The most distinctive residue of this site was a lysine flanked by two methionines, the motif on which biotin carrier proteins hold their cofactor. It belonged to the target, glutaconyl-CoA decarboxylase subunit gamma, and the binder was an antibody Fv. All structures and binding outcomes here were computed, with no affinity measurements behind them.

Target sequence: MKSYRITVNGNVYDVTVEETTGNEAATATHPVSNAGSVEIKSSVPGKIIAVEVSQGQAVKAGDTVVILESMKMEIPVVAPQDGTIASIAVSQGNNVENGAVLATMN

Starting Fv: VH: QVQLVESGGGVVQPGRSLRLSCAASGFYVGLYNMHWVRQAPGKGLEWVAVIEAGDGKTYSVDSVKGRFTISRDNSKNTLFLQMNSLRAEDTAVYYCAKNKNVRPFDAGMNVWGQGTTVTVSS VL: QSVLTQPPSVSAAPGQKVTISCSGSSSNIGADDVSWYQQLPGTAPKLLIYDNNKRLSGIPDRFSGSKSGTSTTLGITGLQTGDEADYYCGTTDASTIAVVFGGGTKLTVL

Co-folded model of the target and the binder:
């Protein structure tokens, strides 16, 4: 697993490269632009069924940022502290692994 | 699908007890703040109690303190309201509800059950 | 008497706009976020607006919420006969450590 930070047209992207056998679950990330100092991570693998916040949105600790589905159960991923959403790395329909960064905040 | 279904309502005499149940599907009751809200016939909504996500701290409206206890069983994914020393003024439809956000003391309840009716009369 | 004060009823013709007010205090609306609920006859309440002005997914944009000081307002434009319902504001009250609701407003579409 190798990670790169690349710039395309002034946007910064964090890209992970994984060696595969040619079959891979669709995994998509958005450009990480103006990444925040606090990462909001998934604690389980699952599918993003809702993104409940926007970039620049003020949040309180415990506000739902993303809703995952894992084994047909809704799992909330919440802001760990008060602050402002800096970036969103996922969209509805994305599959994510345990520990995936879903959003950042300051 | 996310759903809440209440049961356990009925007609009881004053001073008796009832236990209401709320079966949840599509989410884990321990991961959200869960509420009981009641509505007397022809009247508005009255919040009764909450059990908070995680550590399960509970709070209730003053009129039911010492008589009603909210609880949950995470293994059965079920919320409960134990109602003791029932009074005529407790007559209402009782709803269970789930908060959208997980933060403490939140009034944004995005999923509600259909309600179960409790009638307290002699 | 409800902790939060709403008018008991409002009415308007199909296609028009109404607003429903909700007044509280510094310990509730002035201190925490407000939610708005619709209750159609014979049904459970349905969340429309949370965090003062955010629409729940699937709620039409003709429903809007706002908050100023210790008051909040639900706005409904393009009224339809299906909008006839009771409407409740709700928030938390820091002084009583409780969730509180308004007394409800009956909307009639004439």
């Amino acid at each position: 697993m190798k990670s790169y930070r690349i710039t395309v047209n002034g946007n910064v992207y964090d890209v992970t490269v994984e060696e595969t056998t040619g079959n891979e679950a669709a995994t998509a990330t958005h450009p990480v632009s103006n990444a925040g100092s606090v990462e909001i991570k998934s604690s389980v693998p699952g599918k993003i069924i809702a993104v409940e916040v926007s970039q620049g949105q003020a949040v309180k600790a415990g506000d739902t940022v993303v809703i995952l589905e894992s084994m047909k159960m809704e799992i909330p991923v919440v802001a760990p502290q008060d602050g402002t959403i800096a970036s969103i790395a996922v969209s509805q329909g994305n599959n994510v692994e345990n520990g995936a960064v879903l959003a950042t905040m300051n | 699908q996310v759903q809440l279904v209440e049961s356990g309502g009925g007609v009881v005499q004053p001073g008796r007890s009832l236990r209401l149940s709320c079966a949840a599907s599509g989410f884990y009751v321990g991961l959200y703040n869960m509420h009981w809200v009641r509505q007397a016939p022809g009247k508005g909504l009255e919040w009764v109690a909450v059990i908070e996500a995680g550590d399960g701290k509970t709070y209730s409206v003053d009129s039911v303190k010492g008589r009603f206890t909210i609880s949950r069983d995470n293994s059965k994914n079920t919320l409960f309201l134990q109602m003791n020393s029932l009074r005529a003024e407790d007559t209402a439809v009782y709803y269970c509800a789930k908060n959208k956000n997980v933060r403490p003391f939140d009034a944004g309840m995005n999923v509600w059950g259909q309600g179960t009716t409790v009638t307290v009369s002699s | 008497q409800s902790v939060l004060t709403q008018p008991p009823s409002v009415s308007a013709a199909p296609g028009q706009k109404v607003t429903i007010s909700c007044s509280g205090s510094s310990s509730n609306i002035g201190a925490d976020d407000v939610s708005w609920y619709q209750q159609l006859p014979g049904t459970a309440p349905k969340l429309l607006i949370y965090d003062n002005n955010k629409r729940l997914s699937g709620i039409p944009d003709r429903f809007s919420g706002s908050k100023s000081g210790t008051s909040t307002t639900l706005g409904i434009t393009g009224l339809q006969t299906g909008d006839e319902a009771d409407y409740y504001c709700g928030t938390t009250d820091a002084s009583t450590i409780a969730v509180v609701f308004g007394g409800g407003t009956k909307l009639t579409v004439l």

Numbering is sequential along each chain, with no antibody scheme applied. In the starting model, CDR-H1 lay against the target strand from M73 to P76, CDR-H3 met the target loop from G62 to T64, and VL D32 and D33 paired with target K60. Each trial was compared with the parent sequence, meaning the best design up to that point.

Trial 1 made VH V102R in CDR-H3. The valine rested on target P76 and V78 and shared a backbone hydrogen bond with G62. In the mutant, predicted binding was preserved, and the parent sequence stayed as it was. Arginine kept the hydrogen bond and lay against target G62 and V78, while neighboring VH R103 lost its own backbone bond and packing with G62. The gains and losses may have canceled.

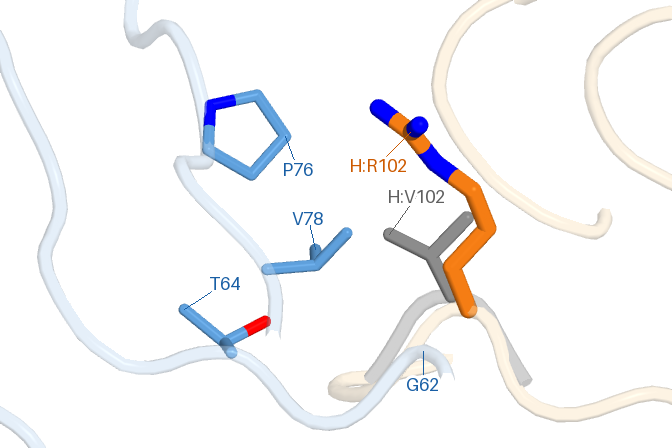
VH V102R, with the old side chain in gray, the new one in orange and target G62, T64, P76 and V78 in blue. Dashes in these pictures mark polar contacts in a single prediction; some don't hold up in repeat predictions, and the text doesn't count them.

Trial 2 made VH G26H in CDR-H1, where the glycine formed a main-chain hydrogen bond with target E74. Applied to the parent sequence, the change favored predicted binding and was carried forward. Histidine retained that bond and added one to the backbone of target K72, the motif lysine. A side chain here probably extended the grip along the strand without disturbing the existing pairing.

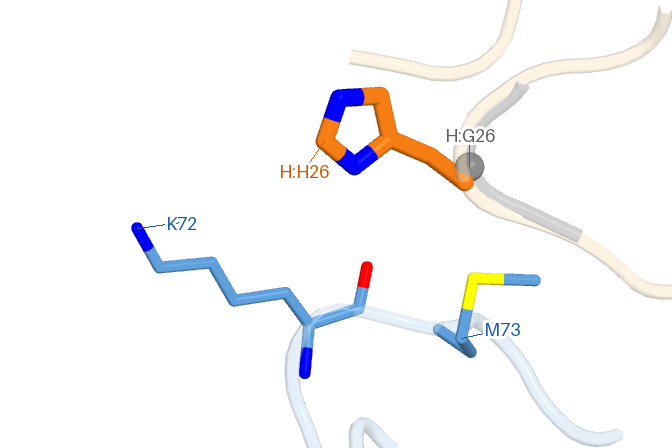
VH G26H beside target K72 and M73.

Trial 3 combined VH F27Y/Y28F/Y32N in CDR-H1. VH F27 only grazed target M73 and E74, VH Y28 lay on M73 and I75, and VH Y32 leaned on P76. If these changes went ahead, the prediction was that the parent sequence would remain the better binder. The pose shifted: VH Y27 met target E74 and VH F28 kept the tyrosine's partners, but VH N32 made no lasting contact and VH V2 came away from E74. Losing the ring against the proline was a plausible cost, though no change was tested alone.

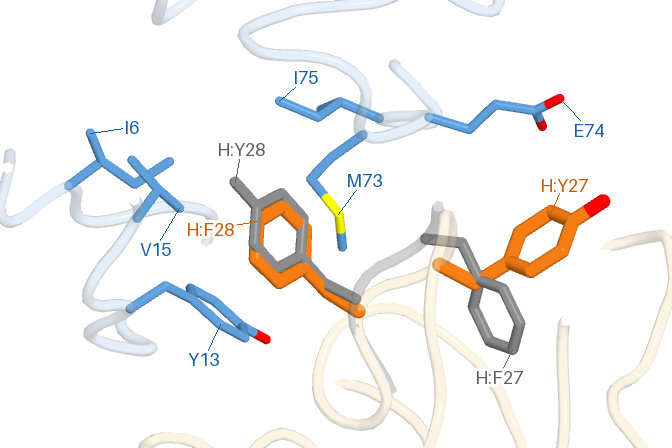
VH Y28F and F27Y, with the old binder laid onto the new pose, near target M73, E74 and I75.

Trial 4 made VH N101S in CDR-H3. The asparagine sat against target D63 and hydrogen-bonded to the backbone of T64. According to the structural model, the change greatly decreased binding. Serine only brushed that loop, and VH R103 lost its backbone bond to target G62 while settling against D63. The shorter side chain apparently could not span the gap that the amide had bridged.

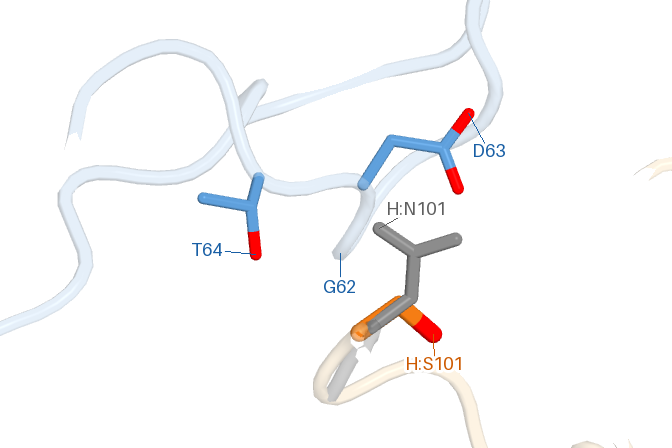
VH N101S, with the old binder laid onto the new pose, facing target G62, D63 and T64.

Trial 5 repeated VH V102R, now with VH H26 present. As before, the valine touched target P76 and V78 and paired with the G62 backbone. Against the target, this variant was predicted to perform better than the parent sequence, and it was kept. Arginine again held the backbone bond and contacted target G62 and V78, at the expense of VH R103's hold on G62. These were the same contact changes as in trial 1, so they did not explain the different outcome.

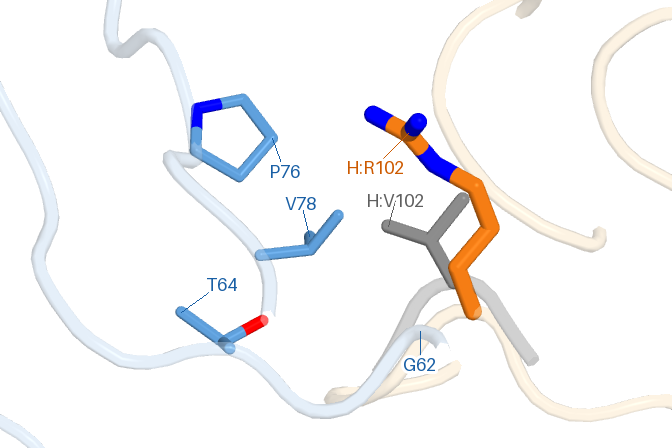
VH V102R among target G62, T64, P76 and V78.

Trial 6 made VH L31F, replacing a CDR-H1 leucine that rested on target P76. The mutant's computed binding was about the same, so leucine stayed. Phenylalanine reached target I75 as well as P76, which suggested room for a larger hydrophobic group but little reward for it.

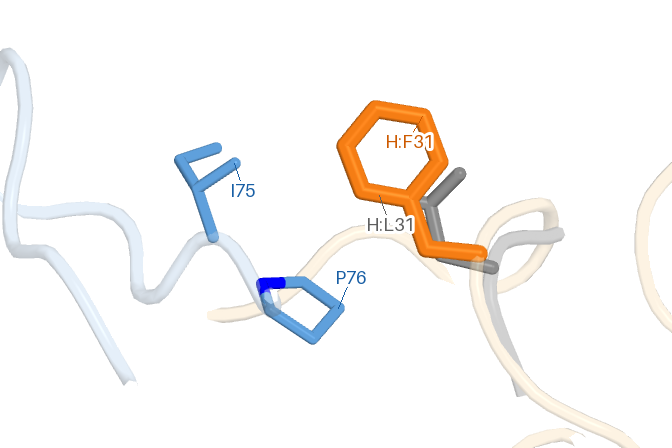
VH L31F next to target I75 and P76.

Trial 7 made VH R102P, at the arginine that bonded to the target G62 backbone and lay against G62 and V78. Applied to the parent sequence, it disfavored binding in the model. Proline still touched V78, but the backbone bond disappeared, as would be expected for a residue with no amide hydrogen to donate. That loss probably outweighed a new hydrogen bond from VH N101 to target T64 and renewed packing of VH R103 against G62.

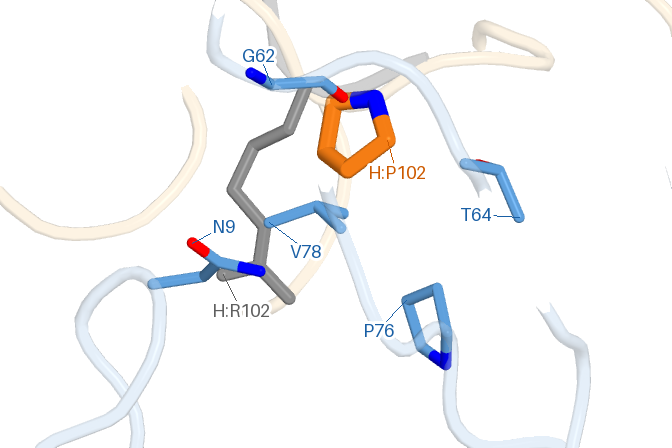
VH R102P, with the old binder laid onto the new pose, near target G62, T64, P76 and V78.

Trial 8 joined VH H26W/K100N with VL K54Q. VH H26 touched target K72 and paired with the E74 backbone. VH K100, in CDR-H3, formed a salt bridge with target E52 and a backbone hydrogen bond to T64, while VL K54, in CDR-L2, contacted Q57. Had this set gone ahead, the parent sequence would have been the better predicted binder by far. The variant could not be placed reliably on the target, so its contacts were unknown. Removing the charge opposite target E52 was one possible cause, inseparable from the other changes.

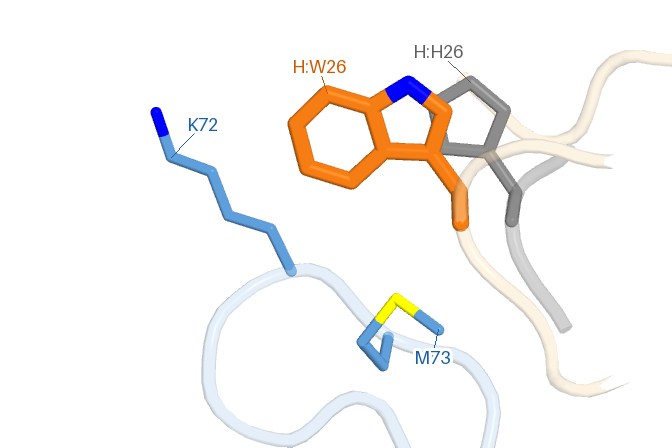
VH H26W with target K72 and M73.

Trial 9 made VH R102A, trimming the side chain that lay along target G62 and V78. According to the structural model, binding decreased. Alanine kept the backbone bond but lost the packing, although VH L31 picked up target V8 and Y13 and VH R103 touched G62 again. Taken with the proline result, this suggested that the position needed both its backbone bond and a side chain large enough to reach V78.

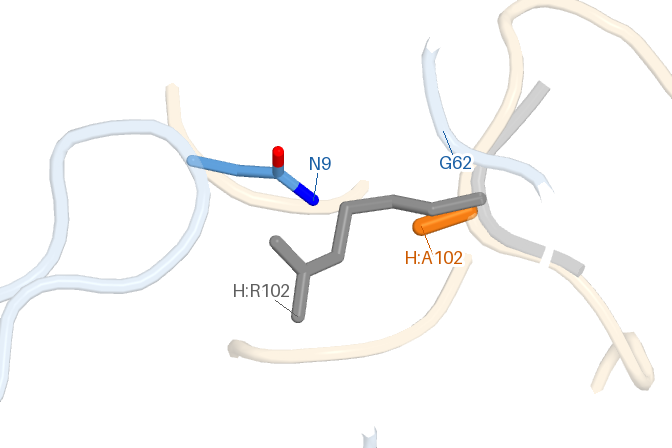
VH R102A, with the old binder laid onto the new pose, beside target N9 and G62.

Trial 10 joined VH L31V/K100D with VL K54R. The leucine had rested on target P76, the VH lysine had engaged E52 and T64, and the VL lysine had touched Q57. Against the target, the variant was predicted to perform far worse than the parent sequence. No dependable binding geometry emerged. An aspartate facing target E52 would likely be repelled, and both variants lacking VH K100 fared badly, but neither isolated that position.

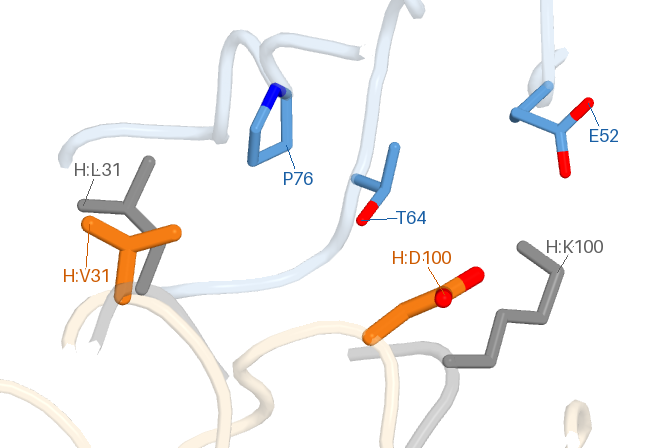
VH K100D and L31V, with the variant laid onto the earlier design's pose, near target E52, T64 and P76.

Trial 11 made VH Y28I, where the tyrosine lay across target M73 and I75. In this mutant, predicted binding was sharply diminished. Isoleucine made only glancing contact with target I6, M73 and I75. Since phenylalanine had maintained the packing in trial 3, the reach and flat face of an aromatic ring probably mattered more than hydrophobicity alone.

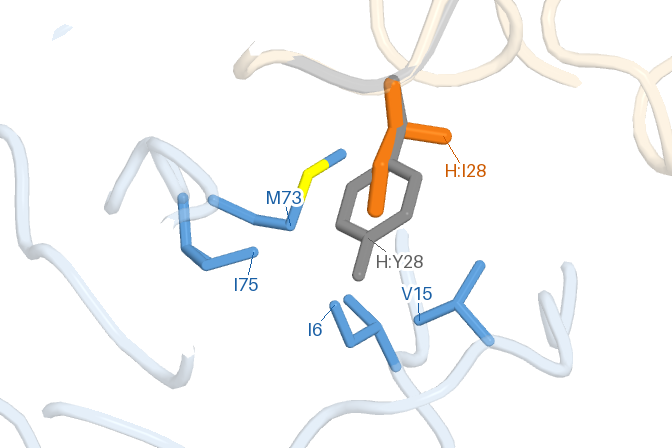
VH Y28I, with the old binder laid onto the new pose, among target I6, V15, M73 and I75.

Trial 12 made VH N101D, at the asparagine that contacted target D63 and the T64 backbone. Applied to the parent sequence, the change was computed to disfavor binding. Aspartate kept both interactions and added a hydrogen bond to T64, but it put a negative charge beside D63, and VH R102 lost its packing against target G62. Repulsion likely outweighed the good fit in shape.

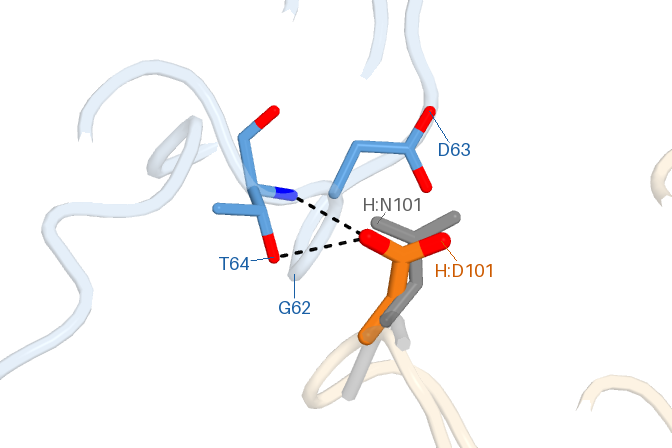
VH N101D facing target G62, D63 and T64.

Trial 13 made VH R102G, removing the side chain that met target G62 and V78 altogether. If it went ahead, the parent sequence was expected to be much the better binder. Only the backbone bond to G62 survived at this position. Alanine had kept the same bond with a smaller penalty, so glycine's extra flexibility may have loosened CDR-H3 as well.

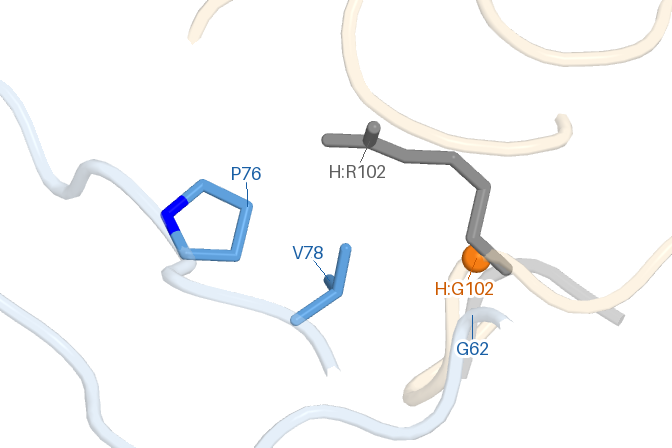
VH R102G near target G62, P76 and V78.

Trial 14 joined VH E52Y/K98R with VL I97K, in CDR-H2, CDR-H3 and CDR-L3 respectively. None of the old residues was in steady contact with the target. According to the structural model, the set increased binding, and all three changes were carried forward. VH R98 formed a salt bridge with target E74, while VH Y52 and VL K97 found no consistent partner. Arginine's longer reach and broad charged tip offered a plausible explanation, but the gain could be assigned only to the set.

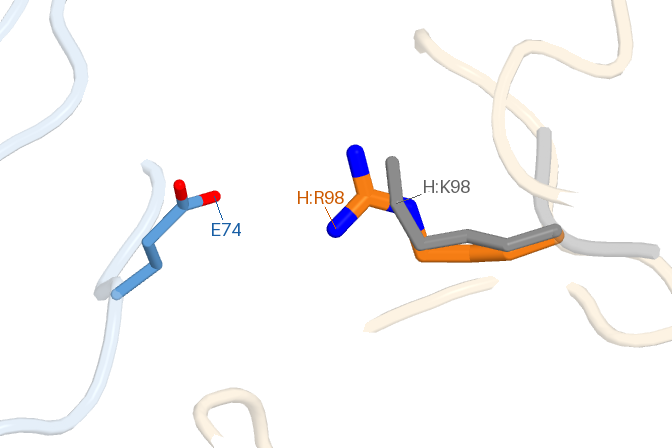
VH K98R opposite target E74.

Trial 15 combined VH Y32H/R98F/R103T. VH Y32 leaned on target P76, VH R98 paired with E74, and VH R103 bridged to D63 while lying against the similarly charged K60. Against the target, the variant performed far worse than the parent sequence in the prediction. Histidine still met P76, but phenylalanine had no stable contact and threonine only skimmed D63 and T64. The pose moved, with VH K100 leaving target E52 and T64 for E74, and VH N101 leaving D63 and bonding to E52. Removing both arginines probably upset the charge pairing that positioned CDR-H3, though the individual costs were unresolved.

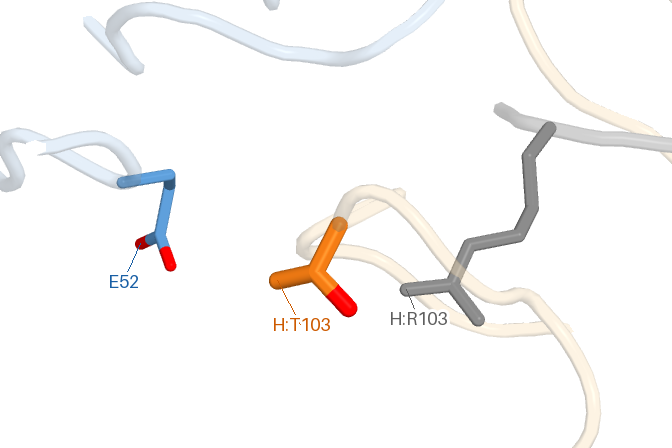
VH R103T, with the old binder laid onto the new pose and target E52 shown.

Trial 16 combined VH F27I/Y28F/N101Q. VH F27 grazed target M73 and E74, VH Y28 covered M73 and I75, and VH N101 held D63 and the T64 backbone. The mutant's predicted binding was diminished. Each new residue kept its predecessor's contacts, and VH R103 gained packing against target G62 and D63, so the contacts did not account for the decline.

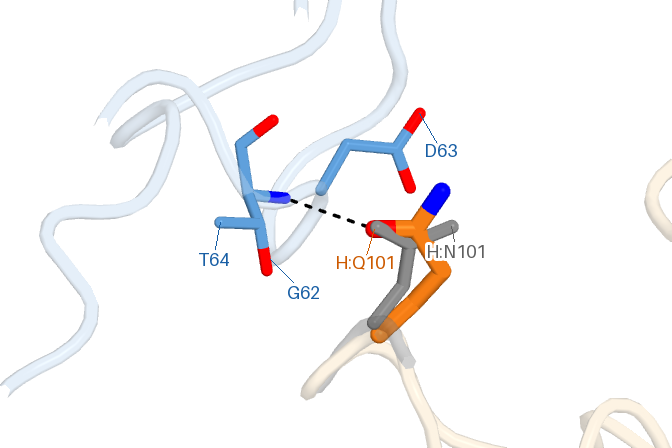
VH N101Q beside target G62, D63 and T64.

The best design overall came from trial 14 and carried VH G26H/E52Y/K98R/V102R with VL I97K. It was predicted to bind far better than the starting Fv, and its interface was modeled with confidence.

Final Fv: VH: QVQLVESGGGVVQPGRSLRLSCAASHFYVGLYNMHWVRQAPGKGLEWVAVIYAGDGKTYSVDSVKGRFTISRDNSKNTLFLQMNSLRAEDTAVYYCARNKNRRPFDAGMNVWGQGTTVTVSS VL: QSVLTQPPSVSAAPGQKVTISCSGSSSNIGADDVSWYQQLPGTAPKLLIYDNNKRLSGIPDRFSGSKSGTSTTLGITGLQTGDEADYYCGTTDASTKAVVFGGGTKLTVL

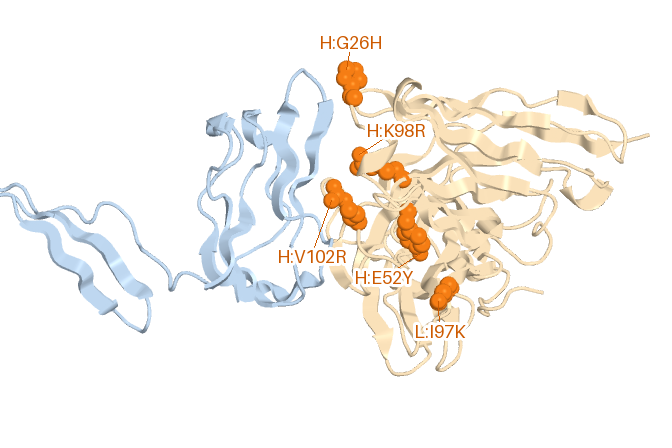
The whole final complex, with the target in pale blue, the binder in pale orange and side chains that differ from the start as orange spheres.

Along the target strand, the predictions favored histidine at VH 26, bonding to the K72 and E74 backbones, and an aromatic ring at VH 28 over M73 and I75, with tyrosine the best supported. Target P76 was covered by VH Y32 and by VH 31, where leucine and phenylalanine served about equally. At the target loop, they favored a neutral asparagine at VH 101 and, at VH 102, a backbone able to bond to G62 with a side chain reaching V78. Arginine matched or beat valine there.

The favored design also set positive VH residues against the target's acids, with R98 at E74, K100 at E52 and R103 at D63, although the evidence for these came from combined changes. The predictions argued against removing those charges, placing serine or an acid at VH 101, using proline, alanine or glycine at VH 102, and trading the ring at VH 28 for isoleucine.